Student: The target is thiamine biosynthesis protein ThiS from Carboxydocella.

Target sequence: MVEILLNGQPTSIEAGTTIAALLASKNLNPQLVVVEVNREIIDRNRFAEVALNPGDQVEIVKFLGGG

Starting nanobody, numbered sequentially along the chain: EVQLVESGGGLVQAGDSLRLSCTASGRISSDDEVAWFRQAPGKEREFVSVIEWGGGSTDYADSVRGRFSISADSAKNTVYLQMNSLKPEDTAVYYCAVWPRGLSRKLGGLSAEVHWGQGTQVTVSS

Predicted starting complex, target first:
């Protein structure tokens, strides 16, 4: 297990967890979010290949379109 | 208090290009993110593209990747969406939005309460 900072909160994840895996574990639709890692927007075509490291600052912005 | 004005929409034919502009009336911070969304008749508003104002990193919806390009001109307080190889399914009202980085609080707890403009209509005929 490694610790990241997810939307400002310390969060434990398995080592090697990708952005795609993180989103799936939170039941988030990748088409409805924007993800930043360490102040950089990550293009969604990279979600499955970008693994998170200990100490990463991860921001997930979820757009609520009213249903 | 930032106000956004979209412009550049119009009626074009499939295969044509258009460039949309989103001009802010207030200051946009280097930490702000600016995005384009679109809404076709009878459909939900959907994400199109986003740019980090200061850093220039971007993301695109899969449906527009390779055809649309987002860019910023900080001197003009303006974000552009270059739309190439337009298709009839791109027909929609296009909206821009801006929000500060870190607006998301907790996962799943807050929406980004983005400020929407009135939109600009893009119609692509076959």
């Amino acid at each position: 297990m490694v610790e990241i900072l997810l939307n400002g909160q310390p969060t434990s994840i398995e080592a090697g967890t990708t952005i795609a895996a993180l989103l799936a574990s939170k039941n988030l639709n990748p088409q409805l979010v924007v993800v930043e890692v360490n102040r950089e927007i990550i293009d969604r075509n990279r979600f499955a290949e970008v693994a998170l490291n200990p100490g990463d600052q991860v921001e997930i912005v979820k757009f609520l379109g009213g249903g | 208090e930032v106000q956004l004005v979209e412009s550049g929409g119009g009626l074009v034919q499939a295969g044509d290009s258009l460039r949309l502009s989103c001009t802010a009336s207030g200051r946009i911070s280097s930490d702000d993110e600016v995005a384009w969304f679109r809404q076709a008749p009878g459909k939900e508003r959907e994400f199109v593209s986003v740019i980090e104002w200061g850093g220039g990193s971007t993301d695109y919806a899969d449906s527009v990747r390779g055809r649309f390009s987002i860019s910023a001109d900080s001197a003009k307080n303006t974000v552009y969406l270059q739309m190439n190889s337009l298709k009839p399914e791109d027909t929609a009202v296009y909206y821009c939005a801006v929000w500060p980085r870190g607006l998301s609080r907790k996962l799943g707890g807050l929406s980004a309460e983005v400020h929407w403009g009135q939109g600009t209509q893009v119609t692509v005929s076959s």

Tutor: All structures and outcomes here are computed rather than measured, reflecting how a structure prediction model judges each variant's interface.

Student: What does E33R/G102F do to the binder in the first round?

Tutor: The modelled interaction gets stronger, and this becomes the running best. In CDR1, E33 sits near the target's E36, another negative charge. R33 instead forms a salt bridge with E36 and hydrogen-bonds to the backbone of target R39, taking over both interactions from binder R101. In CDR3, position 102 only grazes target E59 either way. Turning repulsion into attraction is the likelier explanation, though neither change is tested alone.

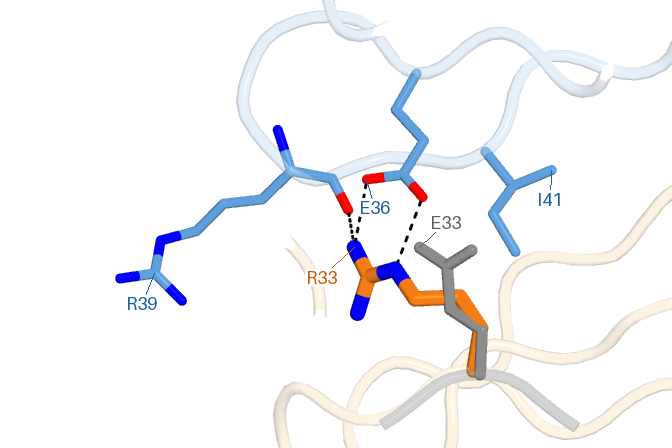
E33R beside target E36, R39 and I41, with the old side chain gray, the new one orange and target residues blue. Dashes in these pictures mark polar contacts in a single prediction; the text goes by what most predictions agree on, which may be fewer bonds.

Student: Building on that, how does D59M/L110I fare?

Tutor: It ranks far lower. D59, in CDR2, forms a salt bridge with target R44 and hydrogen-bonds to its backbone. Methionine rests against that patch but makes neither bond. In CDR3, I110 still touches target V61 and F63 but loses a backbone hydrogen bond with K62. Either change could be responsible.

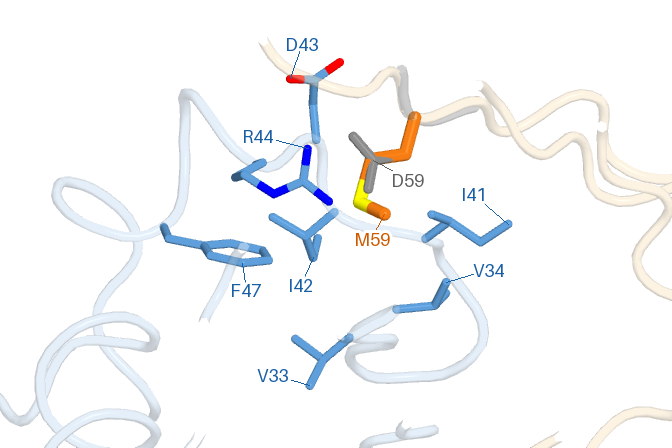
D59M among target residues including I41, D43 and R44.

Student: What about S104T/G109P?

Tutor: It ranks about the same, so the running best stays. These CDR3 changes remove the hydrogen bond from S104 to target E59 and the backbone bond between G109 and target K62. Neither bond appears essential.

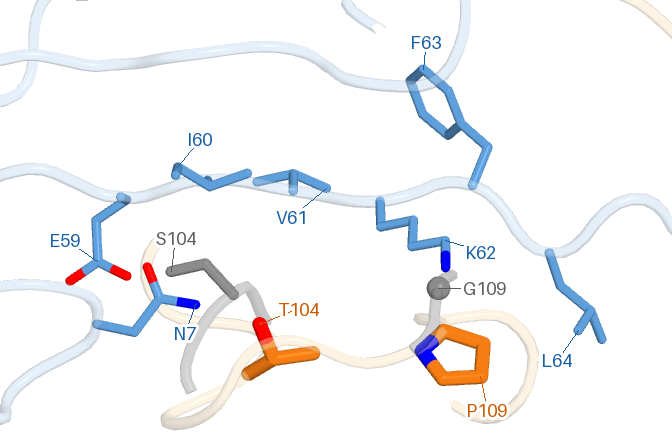
S104T/G109P with target residues including N7, E59 and K62.

Student: And D59P/F102K?

Tutor: The modelled interaction gets much weaker. P59 touches target I41 and D43 but gives up R44, K102 finds no lasting partner, and the binder shifts position. Since F102 has little contact to lose, I suspect the missing aspartate.

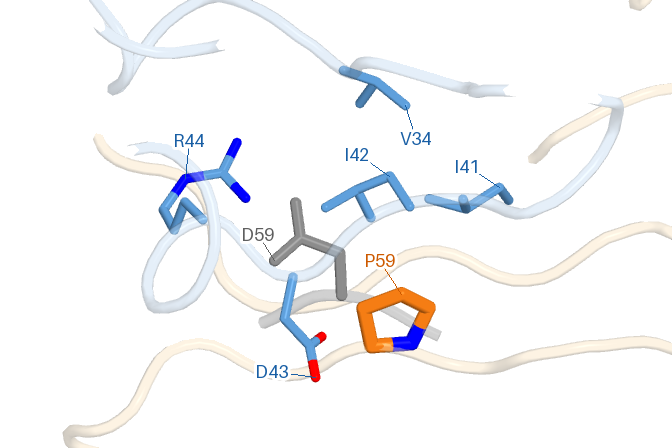
D59P near target I41, D43 and R44.

Student: How does R33P/R101K compare with the running best?

Tutor: It ranks worse. Proline loses the arginine's salt bridge to target E36 and its bond to the R39 backbone. K101, in CDR3, picks up a bridge to E36, but that apparently does not make up for what the pair removes.

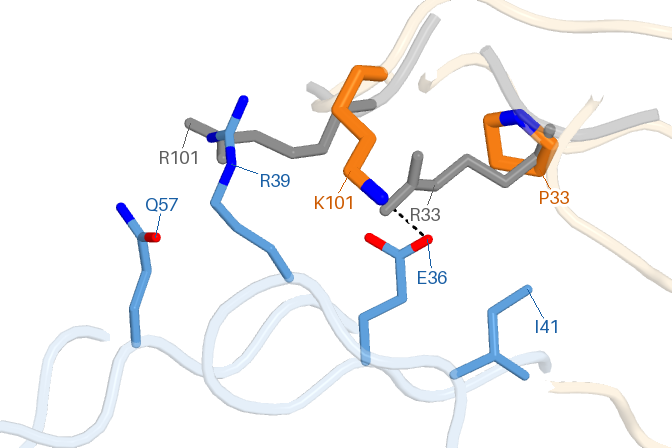
R33P/R101K with target E36, R39, I41 and Q57.

Student: What happens with W99I alone?

Tutor: It is predicted to destabilize the complex. Both side chains at this CDR3 position meet target F63, but the smaller isoleucine may cover the ring less well. Binder R33 also loses its hydrogen bond to target R39, so part of the effect may be indirect.

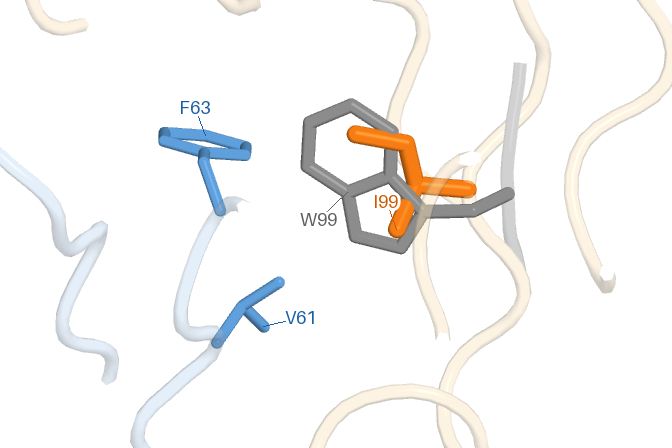
W99I beside target V61 and F63.

Student: And D59L by itself?

Tutor: That ranks far worse. Leucine lies against target I41, I42 and D43, but the bonds to R44 vanish and the binder settles differently. This round isolates position 59, suggesting that hydrophobic contact cannot replace a carboxylate holding both the side chain and backbone of R44, even with the negative D43 nearby.

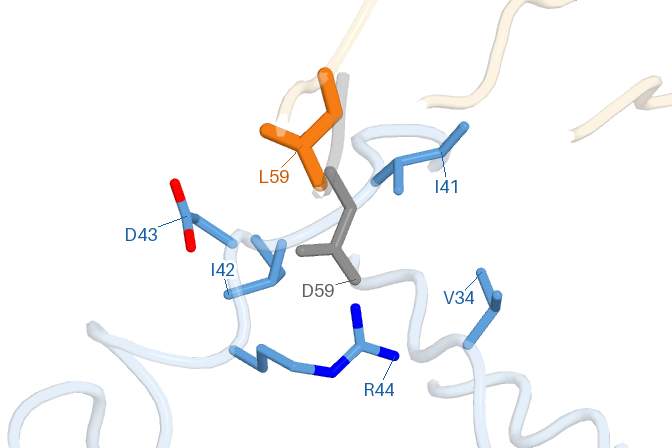
D59L with target V34, I41, I42, D43 and R44.

Student: Where does S57D/S104A land?

Tutor: Far lower in the ranking. In CDR2, S57 hydrogen-bonds to the backbone of target I41, whereas aspartate keeps the contact without the bond. A104 touches target N7 and loses the bond to E59. Because that bond went at no evident cost in S104T/G109P, S57D is the likelier cause.

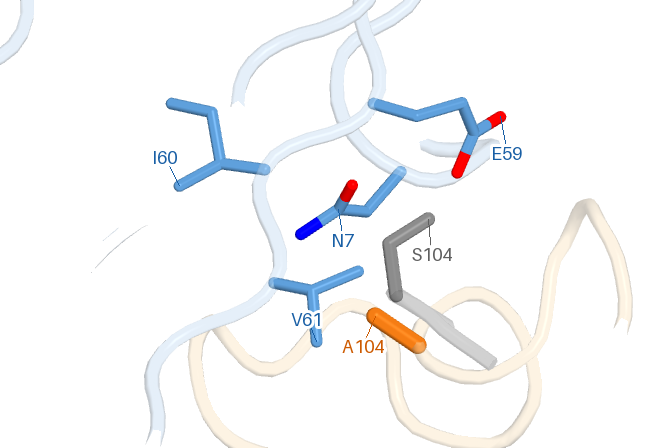
S104A near target N7, E59, I60 and V61.

Student: What comes of E52G/D59S?

Tutor: The modelled interaction gets weaker. Glycine removes most of the contact between CDR2 position 52 and target I41. S59 keeps the hydrogen bond to the backbone of target R44 but, being neutral, cannot form the salt bridge. That surviving bond may explain why the drop is smaller than with leucine.

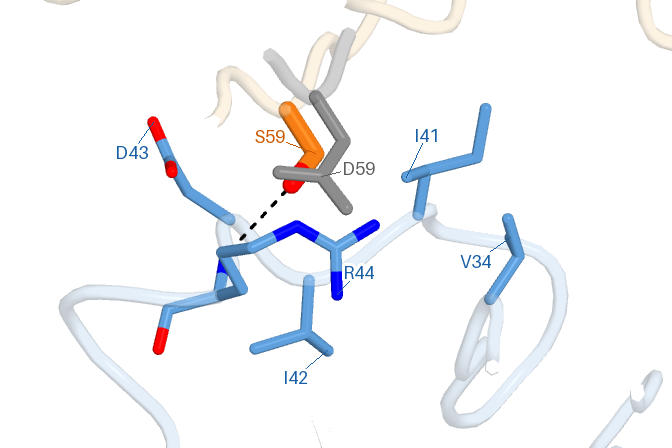
D59S beside target I41, D43 and R44.

Student: How about T58H/W99N?

Tutor: The pair is predicted to destabilize the complex greatly. Position 58, in CDR2, only skims the target in either form. N99 still meets target F63 and adds a hydrogen bond to the K62 backbone, while binder R33 again loses its bond to target R39. Together with W99I, this hints that a large aromatic suits position 99, though H58 may contribute to the drop.

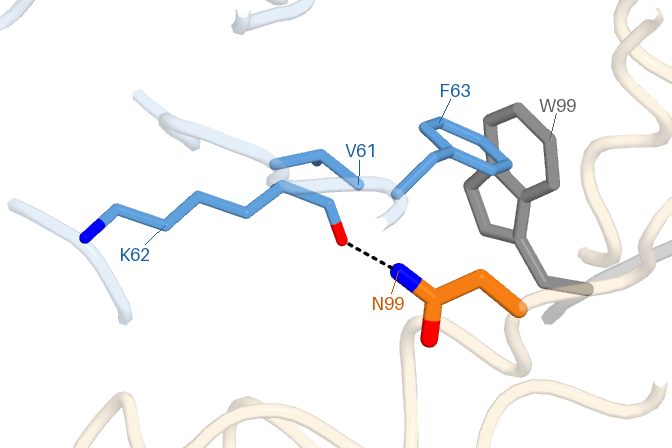
W99N with target V61, K62 and F63.

Student: What does D31Y/D59S give?

Tutor: It ranks far worse. In CDR1, D31 forms a salt bridge with target R39, while tyrosine makes no consistent contact. This time S59 loses both bonds to target R44. Releasing both target arginines at once plausibly explains the size of the drop.

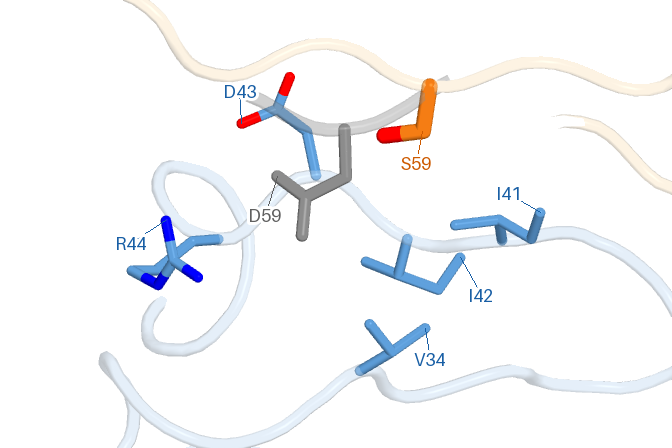
D59S among target V34, I41, I42, D43 and R44.

Student: And L107S?

Tutor: It ranks higher and is carried into the running best. This CDR3 leucine only brushes target N7 and I60, and serine has no regular partner. Binder S104 gains a hydrogen bond to target N7, while framework E44 loses one to target G66. Shedding a little-used hydrophobic side chain may help the loop settle, but the contacts do not clearly explain the gain.

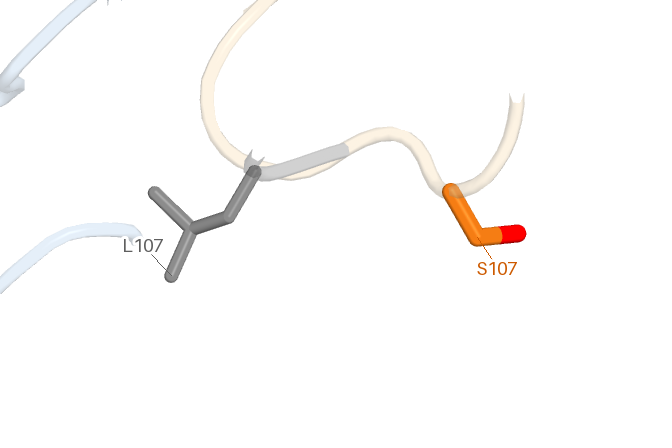
L107S, with the old binder laid onto the new pose and no target residue near enough to draw.

Student: From there, what does S57V/R101N do?

Tutor: The modelled interaction gets much weaker. Valine has no hydroxyl to bond with the backbone of target I41, and N101 hardly reaches target R39, which the arginine lies against. The binder shifts, and its S104 and R105 lose contacts with target N7. The two changes' effects cannot be separated here.

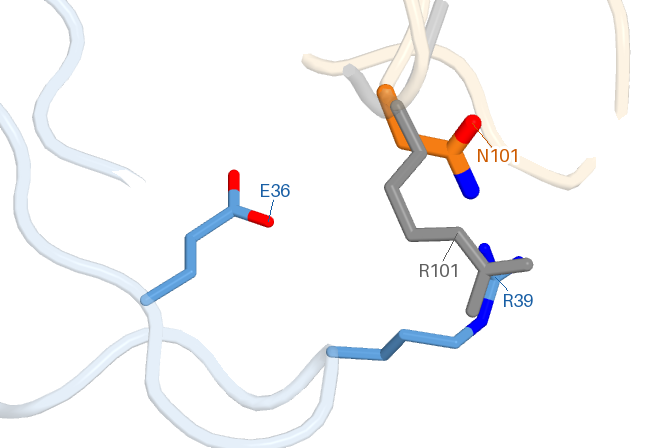
R101N beside target E36 and R39.

Student: What about I51N/S57V?

Tutor: It ranks far lower too. Position 51, in CDR2, stays marginal to the interface, although a polar residue there might disturb the binder's own packing. V57 touches target E40 and I41 without the hydrogen bond, the binder moves, and framework Y60 loses its backbone bond to target R44. Every replacement of S57 accompanies a large drop, which points to its hydroxyl, though none comes alone.

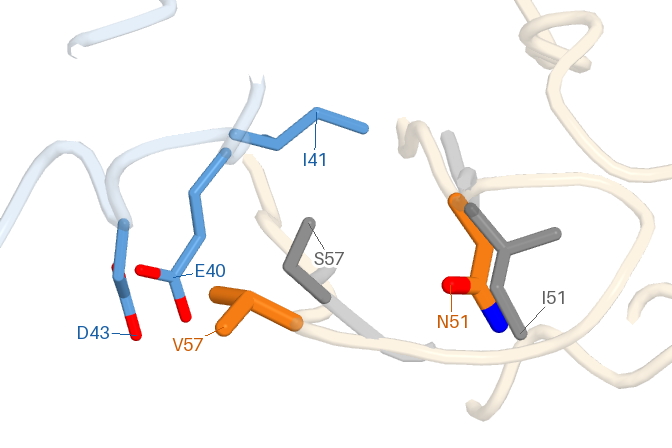
I51N/S57V with target E40, I41 and D43.

Student: How does R33D/W99R turn out?

Tutor: It is predicted to destabilize the complex severely. D33 puts a negative charge back beside target E36 and forfeits the arginine's bonds. R99 gains a salt bridge with target E59 and touches V61 and F63, but the binder repositions and its S104 leaves target N7 and V61. A new salt bridge need not pay for disruption elsewhere.

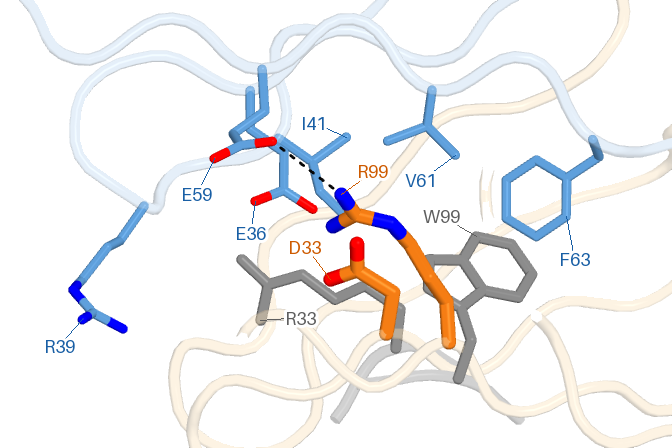
R33D/W99R among target residues including E36, E59 and F63.

Student: What is the effect of R105E?

Tutor: It ranks worse. R105, in CDR3, lies along target N7 and G8 and forms a salt bridge with E59. Glutamate keeps only a glancing contact with N7, and binder F102 and S104 lose some contacts too. This acidic spot seems to prefer a long, positive partner.

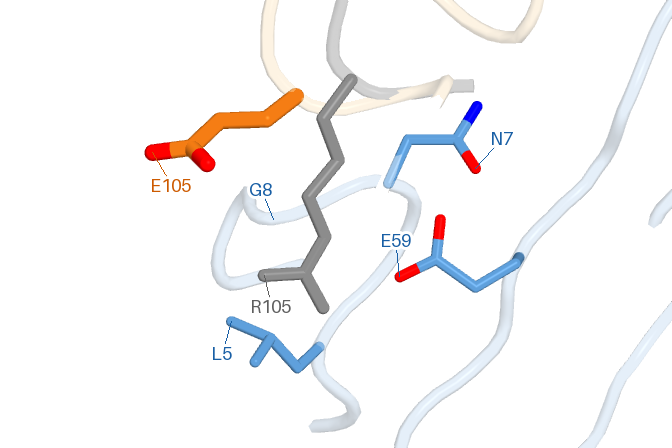
R105E near target L5, N7, G8 and E59.

Student: And R101I/G109P?

Tutor: The pair is predicted to stabilize the complex, and both changes are kept. Isoleucine preserves the contact with target R39 without placing a positive charge beside it, and binder D31 regains its salt bridge to R39. Position 109 has no persistent target contact before or after. Relief of repulsion is a reasonable inference, although proline might also help by stiffening CDR3.

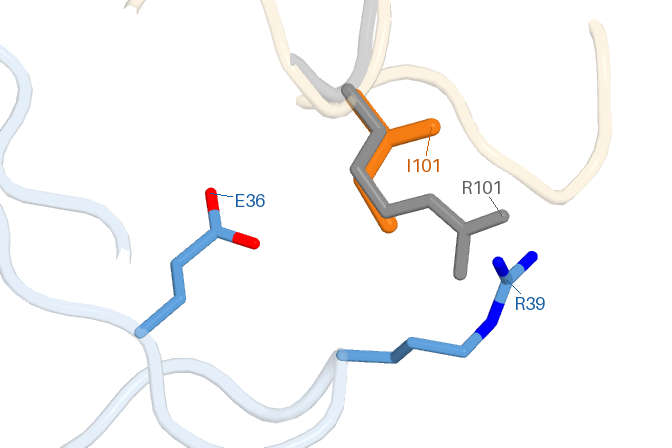
R101I beside target E36 and R39.

Student: Which design is best overall?

Tutor: The one carrying E33R/R101I/G102F/L107S/G109P. It ranks far higher than the start, and its interface is predicted with confidence.

Its sequence: EVQLVESGGGLVQAGDSLRLSCTASGRISSDDRVAWFRQAPGKEREFVSVIEWGGGSTDYADSVRGRFSISADSAKNTVYLQMNSLKPEDTAVYYCAVWPIFLSRKSGPLSAEVHWGQGTQVTVSS

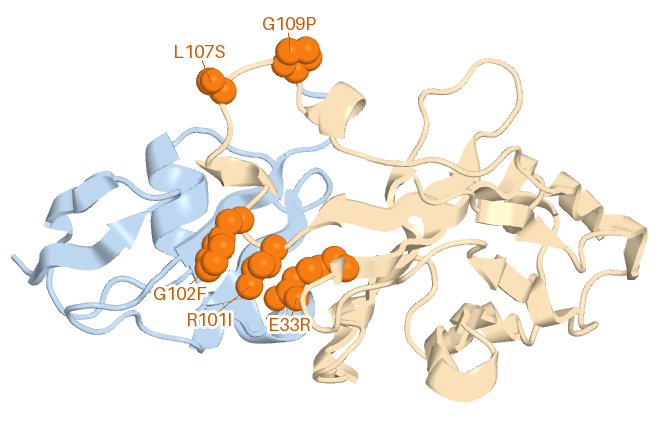
The whole final complex, with the target pale blue, the binder pale orange and side chains that differ from the start as orange spheres.

Student: So what does this target want from a binder?

Tutor: The predictions favor charges matched patch by patch. Around target E36 and R39, that means a positive residue at binder position 33, a negative one at 31 and a hydrophobic one at 101. Target R44 is best served by aspartate at 59, and target E59 by arginine at 105.

They also favor a small hydroxyl at binder position 57 for the backbone of target I41, and tryptophan at 99 against target F63. Single changes support the choices at 59, 99 and 105, while the others rest on paired changes. Binder F37, F47 and V50 cover the target's hydrophobic F63, V34 and I41, and binder R65 pairs with target D43, though none of these positions is varied.

The predictions argue against acids at binder positions 33 or 105, against trading the polar bonds of S57 or D59 for hydrophobic contact, and against shrinking W99.